# Reading a minibinder's interface with a mycobacterial kinase

A proline, its side chain looped back onto its own backbone, begins one of the helices in this binding site. The target is a non-specific serine/threonine protein kinase from Mycobacterium, possibly just one domain of it, and the binder is a 64-residue miniprotein. Every structure and binding outcome here is a prediction, with no measured affinity behind it.

Target sequence: MDTVFGRYQLIEVIGEGAMGKVYRARDTKMRREVAVKVLAPELATEPGYRERFRREAYGVAQLNEPHVIPIHEADEIDGQLYLVMPVVDGTDVQALLNRDGHLTPELTVTIVEQVAVALDAAHEQGLVHRDVKPSNLLITDDEFVYLIDFGIARGEAARN

Starting binder: MEETIEVKNFYIERTPDGSYVLTVDADDDVVYRLSKFVKGAEIEQDEKDGKTYFTLKFKPADDE

Co-folded model of the target and the binder:
Amino acid sequence: MDTVFGRYQLIEVIGEGAMGKVYRARDTKMRREVAVKVLAPELATEPGYRERFRREAYGVAQLNEPHVIPIHEADEIDGQLYLVMPVVDGTDVQALLNRDGHLTPELTVTIVEQVAVALDAAHEQGLVHRDVKPSNLLITDDEFVYLIDFGIARGEAARN
Amino acid sequence: MEETIEVKNFYIERTPDGSYVLTVDADDDVVYRLSKFVKGAEIEQDEKDGKTYFTLKFKPADDE
């Protein structure tokens, strides 16, 4: 499968949910592997959603915070909003919980401390992340944590 | 030491006053252990839909 999406060659789905799909893809211009999150088309039809999407993506891009996954690009192709970000060699914390059934208290604190740093950085840019949960987090083998999903959903707007 | 010491789920939020609220699905013994890593945490117990949650409210560590 070589679905073309702008300059990106979508290789395989690596994540899927109500908000859209995340693909492992090749950036044919930069000749590197990236992750491309293509949002569900229904979201782009909601009033004000495109503006919020761009504002939040630009806000995240300005964070320069190691514990927040960087955004290479946020744009729209054929009515589909998308985000481009690096492929991170890490595991979804919700997936760890599903696999192991639990986390140790020590690992939980290690994760929470890093999320707190990410939330402080987001707050300084006027970004509010409602209730961060394990599905919003990636963790590497070295226990480095990334916040990967800023809620561009209505819940984020309702909290502000 | 038993392998029953576990955190089954968690949520974290930064409050407007600069505190953090950590909500955990864990037994109270585990929550007490968590509180030792989070200096000065205020701990509350809530029940929702027959499930017990613990909430720890705390300020960031001074390693900031």

Each step alters the best design so far and is compared with it. Below, residues numbered up to 64 are the binder's, and higher numbers are the target's.

## The binder's strands and their neighbors

Problem 1. What follows from Phe10→Met in the first strand and Tyr20→Arg in the second?

Solution. The pair is inferior by the score, and no reliable pose emerges. In the starting design, Phe10 nestles among Val93, Leu103, Pro134 and Leu137, while Tyr20 hydrogen-bonds to Asp120 and the backbone of Ala116. Flexible chains may fit these places less well than rings.

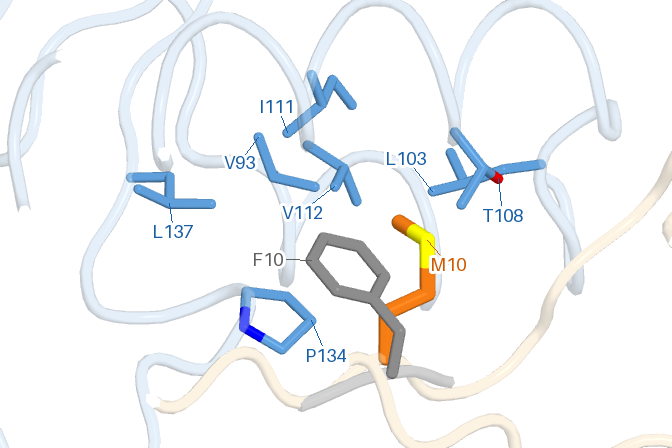
Phe10→Met, overlaid on the earlier pose near Val93, Leu103, Pro134 and Leu137, with the old side chain gray, the new one orange and target residues blue. Each close-up shows one of several predicted models, with close polar atoms joined by dashes; the text follows the consensus of the predictions, so the two can differ.

Problem 2. How does Phe10→Met fare with Tyr20→Phe and, in the binder's helix, Leu34→Gln?

Solution. The calculation disfavors the set and cannot place it confidently. Phe20 lacks tyrosine's hydrogen-bonding hydroxyl, and glutamine brings polarity where Leu34 rests on Pro105 and Thr108. Any of the three changes could be responsible.

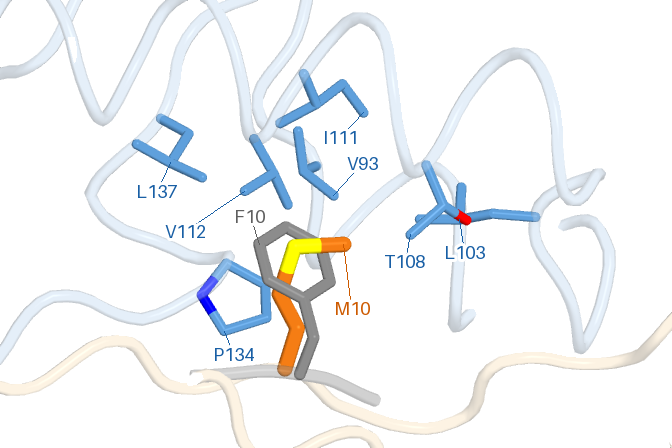
Phe10→Met near Val93, Leu103, Pro134 and Leu137.

Problem 3. What about Asn9→Glu in the first strand, with Leu34→Asp?

Solution. This variant is inferior by the score, and its pose is uncertain. Asn9 only grazes Leu97 and Pro134, so the likelier cost is a charge replacing leucine against the nonpolar ring of Pro105.

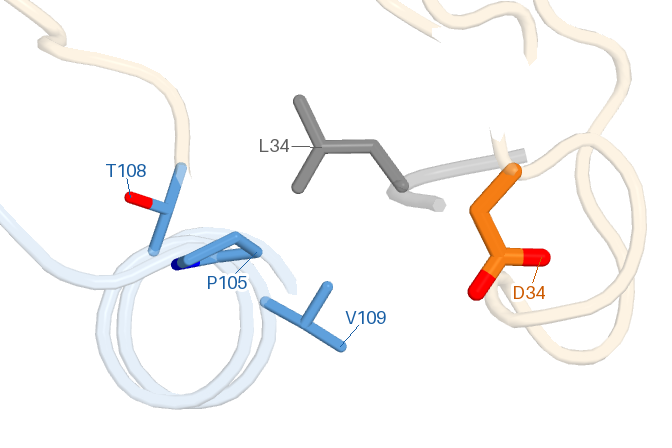
Leu34→Asp, overlaid on the earlier pose near Pro105, Thr108 and Val109.

Problem 4. What comes of Glu6→Gln in the N-terminal loop and Tyr11→Ser in the first strand?

Solution. The score is essentially level, so the starting design stays. Gln6 lies against His102 as glutamate does. Ser11 gives up tyrosine's packing on Lys133 for glancing contacts, suggesting that the ring is dispensable.

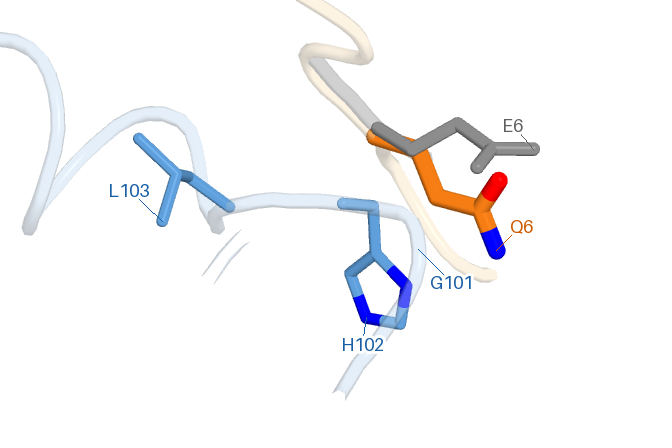
Glu6→Gln beside Gly101, His102 and Leu103.

## The binder's helix and terminal loops

Problem 5. How does the design respond to Phe37→Tyr in the helix and Pro60→Phe in the C-terminal loop?

Solution. The calculation favors the pair, and both carry forward. Tyr37 keeps the packing on Glu106 and Val109 and adds a hydrogen bond to Glu106. Where proline has no lasting contact, Phe60 covers Val112, Glu113 and Ala116. Either gain may outweigh Tyr20's lost bond to the Ala116 backbone.

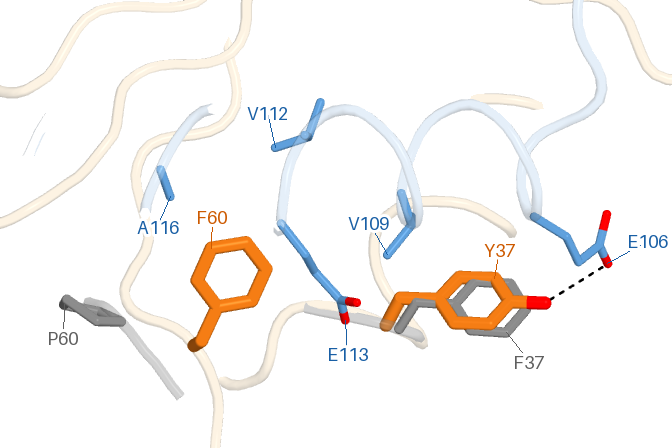
Phe37→Tyr and Pro60→Phe with Glu106, Val109, Val112, Glu113 and Ala116.

Problem 6. What does Ile5→Leu do in the N-terminal loop?

Solution. Leucine is superior by the score and is kept. Isoleucine merely brushes the stretch from His102 to Pro105, whereas leucine, branching farther from the backbone, settles on Pro105. Arg33 also gains a salt bridge to Glu106, so the benefit may be partly indirect.

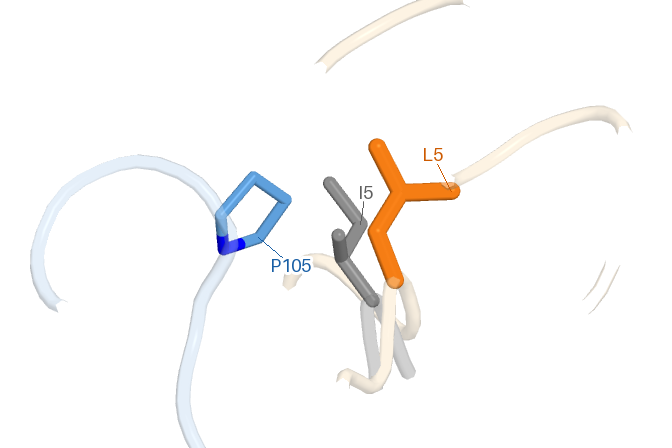
Ile5→Leu beside Pro105.

## The first strand and the flanking contacts

Problem 7. What happens with Leu5→Phe and the strand changes Phe10→Glu and Glu13→Gln?

Solution. The calculation strongly disfavors them and yields no dependable pose. They alter the contacts of Leu5 with Pro105 and Glu13 with Arg130, but the chief suspect is Glu10. Burying a charge in that hydrophobic pocket, which here includes Ile111, should be costly.

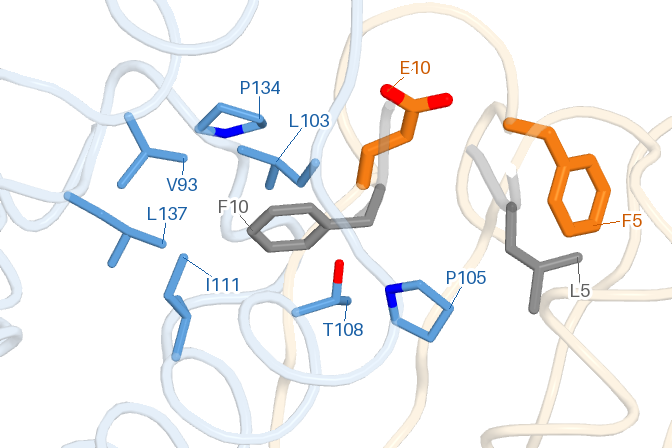
Phe10→Glu and Leu5→Phe, overlaid on the earlier pose near Val93, Leu103, Pro105 and Ile111.

Problem 8. How do Val7→Glu, just before the first strand, and Phe10→Tyr and Arg14→Lys, within it, compare?

Solution. They are far inferior by the score, with no trustworthy pose. Val7 packs on Thr108 and pairs its backbone with Leu103. Arg14 lies along Leu119, salt-bridges Asp120 and hydrogen-bonds to His123, a network lysine may not reproduce. Added polarity at 7 or 10 could also hurt.

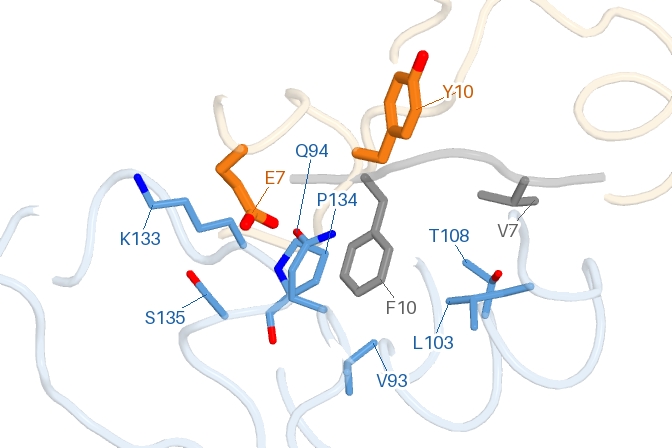
Phe10→Tyr and Val7→Glu, overlaid on the earlier pose near Val93, Leu103, Thr108 and Pro134.

Problem 9. What results from Lys8→Gln in the first strand and Arg33→Pro in the helix?

Solution. This pair is heavily disfavored by the calculation. Position 8 stays marginal, near Leu97 and Gly101, but Pro33 loses arginine's packing on Pro105 and its salt bridge to Glu106. Lacking a backbone NH, proline may also disturb the helix.

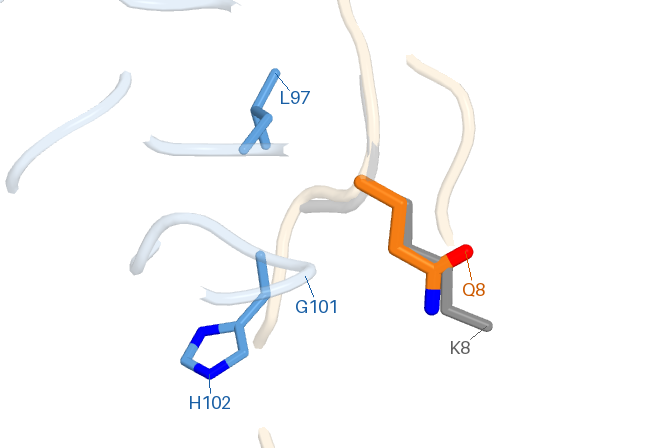
Lys8→Gln near Leu97, Gly101 and His102.

Problem 10. Where do Glu13→Arg and Leu34→Phe leave the design?

Solution. It is inferior by the score. Arg13 trades contact with Arg130 for a salt bridge to Asp131, Phe34 additionally reaches Val109, and Val30 meets Pro105. Arg33 slips off Pro105, perhaps crowded by the new ring, but the contacts do not clearly explain the decline.

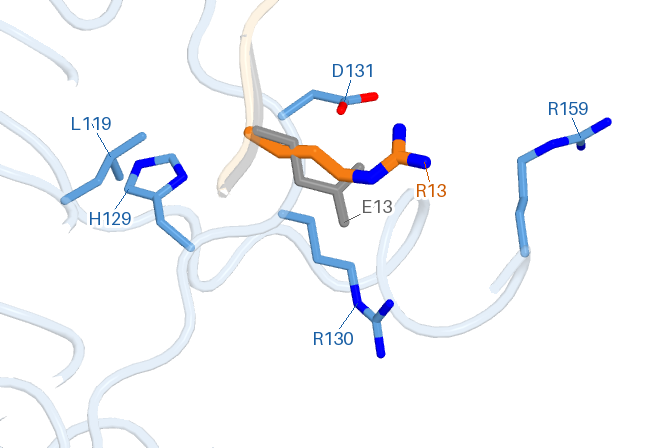
Glu13→Arg near His129, Arg130 and Asp131.

Problem 11. What is the effect of Lys8→Tyr alone?

Solution. The calculation disfavors tyrosine. It packs on His102, where lysine only skims Leu97, Gly101 and His102. Closer contact brings no predicted benefit, for reasons that remain unclear.

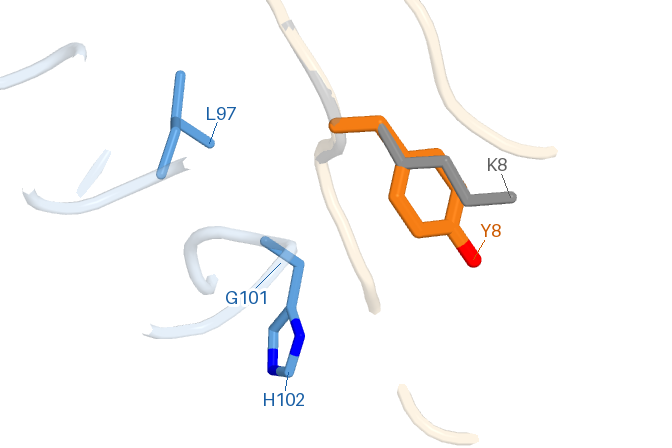
Lys8→Tyr near Leu97, Gly101 and His102.

## The binder's body and its contact face

Problem 12. How does Val24→Leu fare in the second strand?

Solution. Leucine proves inferior by the score. Neither residue steadily touches the target, but Glu13 now sits near the like-charged Asp131. Valine suits strands well, and replacing it may shift the binder's own packing.

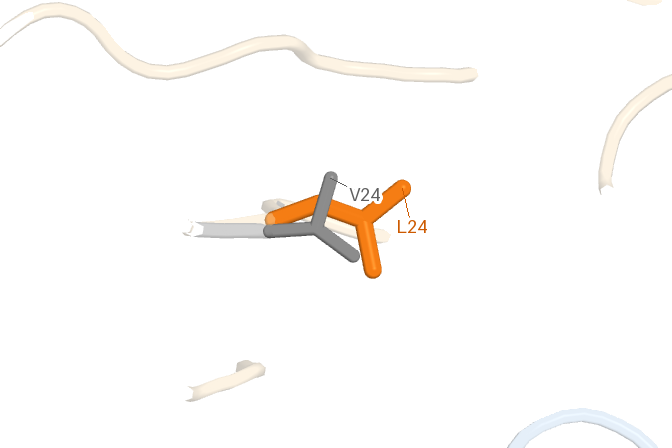
Val24→Leu, with no target residue close enough to be drawn.

Problem 13. What if Glu6→Gln and Tyr11→Ser are combined with Leu34→Ile?

Solution. The set is favored by the calculation and becomes the best design so far. Gln6 stays on His102, and Ser11 exchanges packing on Lys133 for a hydrogen bond to Asp131. Ile34 keeps Pro105 but leaves Thr108, while Val30 gains Pro105. The level result in step 4 points toward isoleucine, although the background differs and serine's bond is new.

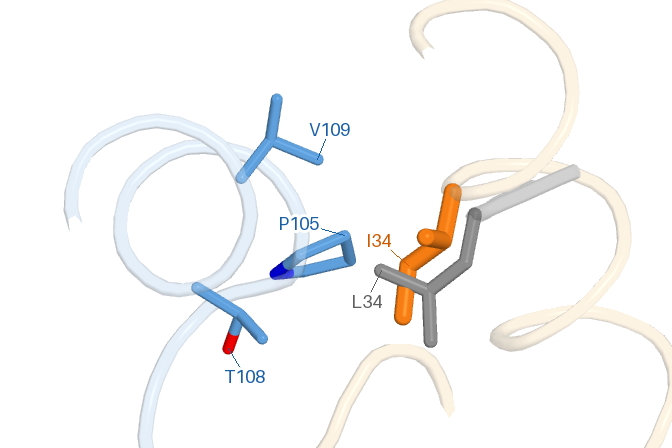
Leu34→Ile near Pro105, Thr108 and Val109.

Problem 14. What follows from Asn9→Trp and Ile12→Asn, both in the first strand?

Solution. By the score the variant is far inferior, and its placement is unresolved. Ile12 packs against Val112, Val115 and Val132 and shares a backbone hydrogen bond with Val132. Polar asparagine probably suits those valines poorly, though a bulky tryptophan at the lightly engaged position 9 may contribute.

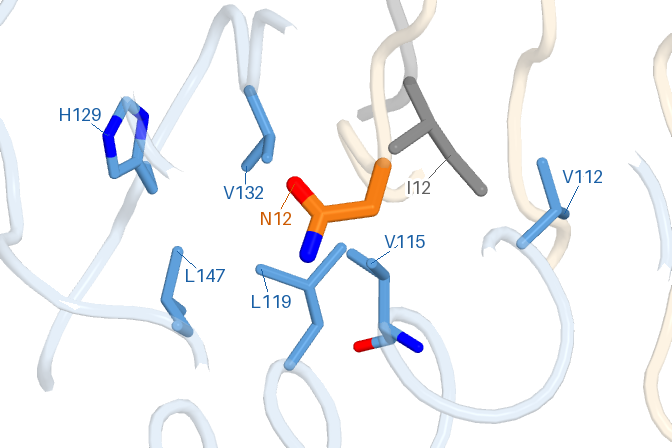
Ile12→Asn, overlaid on the earlier pose near Val112, Val115 and Val132.

Problem 15. How does Lys8→Tyr do alongside Met1→Ser at the N-terminus and Thr23→Lys in the second strand?

Solution. The calculation disfavors the trio. Positions 1 and 23 have no steady target contact before or after, and Tyr8 packs on His102, as in step 11. Ile34 loses Pro105 and Tyr37 loses its bond to Glu106, suggesting a less well seated helix.

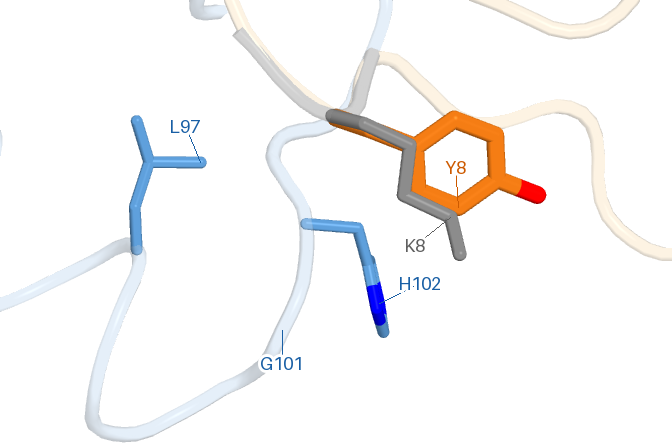
Lys8→Tyr beside Leu97, Gly101 and His102.

## The loops and the helix face

Problem 16. What do Leu5→Tyr and Val7→Ile produce in the N-terminal loop?

Solution. The result is much inferior by the score. Tyr5 stays on Pro105. Ile7 retains the backbone bond to Leu103 and contact with Thr108, but its packing moves from Leu103 to Pro105. Val30 loses Pro105 and Phe10 loses Ile111, so the added bulk may displace neighbors.

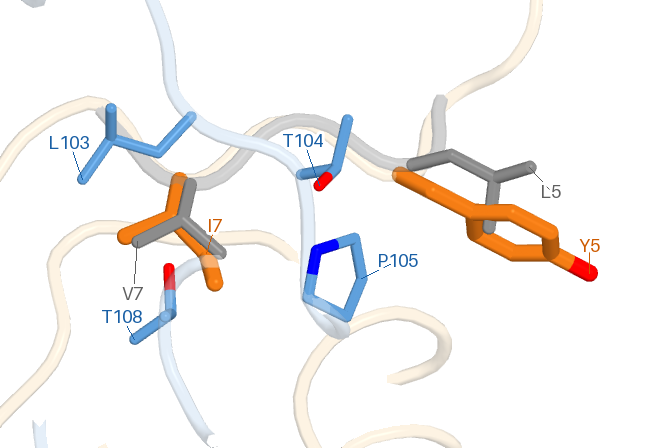
Val7→Ile and Leu5→Tyr with Leu103, Thr104, Pro105 and Thr108.

Problem 17. What comes of Arg33→Phe, Ile34→Glu and Phe60→Leu?

Solution. The calculation disfavors them by a wide margin. Phe33 spreads over Pro105, Thr108 and Val109 but cannot salt-bridge Glu106. Glu34 leaves Pro105, and Leu60 keeps Ala116 while losing Glu113. Val30 also loses Pro105, and Phe10 loses Ile111. The cost may well be shared.

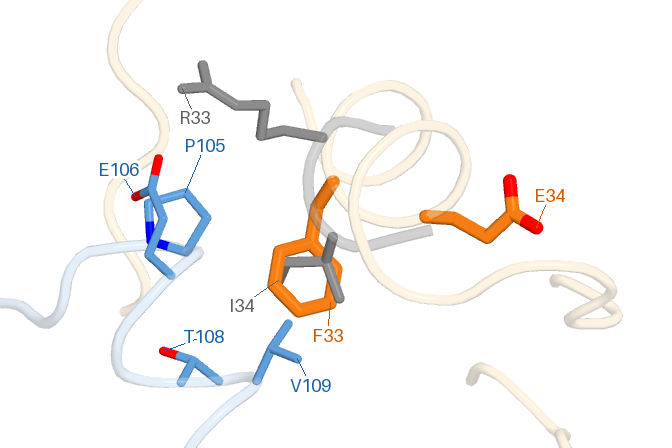
Arg33→Phe and Ile34→Glu with Pro105, Glu106, Thr108 and Val109.

Problem 18. What about Met1→Ser and Asp63→Gln, at opposite ends of the chain?

Solution. The pair is superior by the score and is retained. Neither original residue holds a steady contact; Ser1 just brushes Thr104, and Gln63 stays free. Phe10 gains packing on Val112, but these small differences leave the improvement largely unexplained.

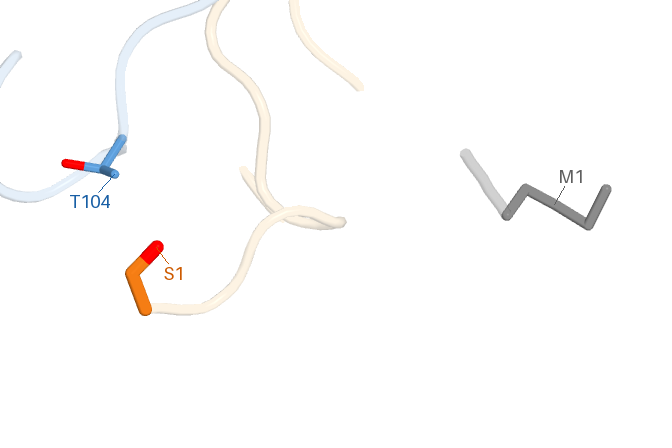
Met1→Ser near Thr104, with the old binder overlaid on the new pose.

## The whole interface

The best design overall combines the changes from steps 5, 6, 13 and 18. It is far superior to the start by the score, and its interface is predicted with confidence.

Final binder: SEETLQVKNFSIERTPDGSYVLTVDADDDVVYRISKYVKGAEIEQDEKDGKTYFTLKFKFADQE

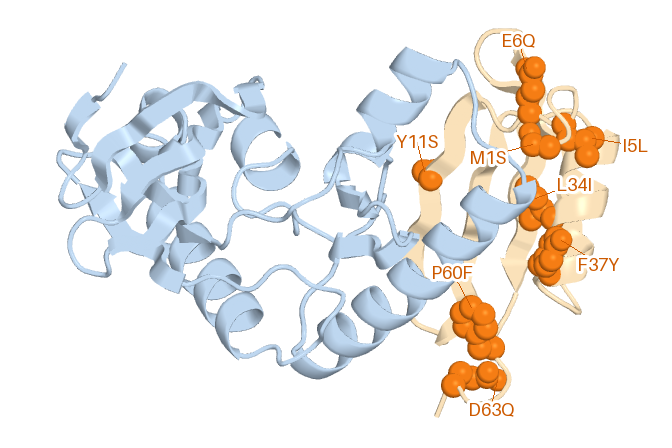
The final complex, with the target pale blue, the binder pale orange and side chains that differ from the start as orange spheres.

The predictions favor nonpolar anchors along the first strand: Phe10 in the pocket around Val93, Leu103 and Leu137, and Ile12 against Val112, Val115 and Val132. Backbone hydrogen bonds from Val7 to Leu103 and Ile12 to Val132 align this stretch.

Around Pro105 they favor modest aliphatic side chains at 5, 7, 30 and 34, with leucine preferred to isoleucine at 5. Nearby, Leu22 covers Val112, and the Phe60 ring rests on Glu113 and Ala116. The target's acids are met by polar partners: Arg14 and Tyr20 for Asp120, Arg33 and Tyr37 for Glu106, and Ser11 for Asp131.

The calculations argue against tyrosine at 8 and leucine at 24. Less certainly, since these changes come in groups, they argue against replacing Phe10, placing polar side chains at 12 or 34, enlarging 5 and 7, or giving up Arg33's salt bridge.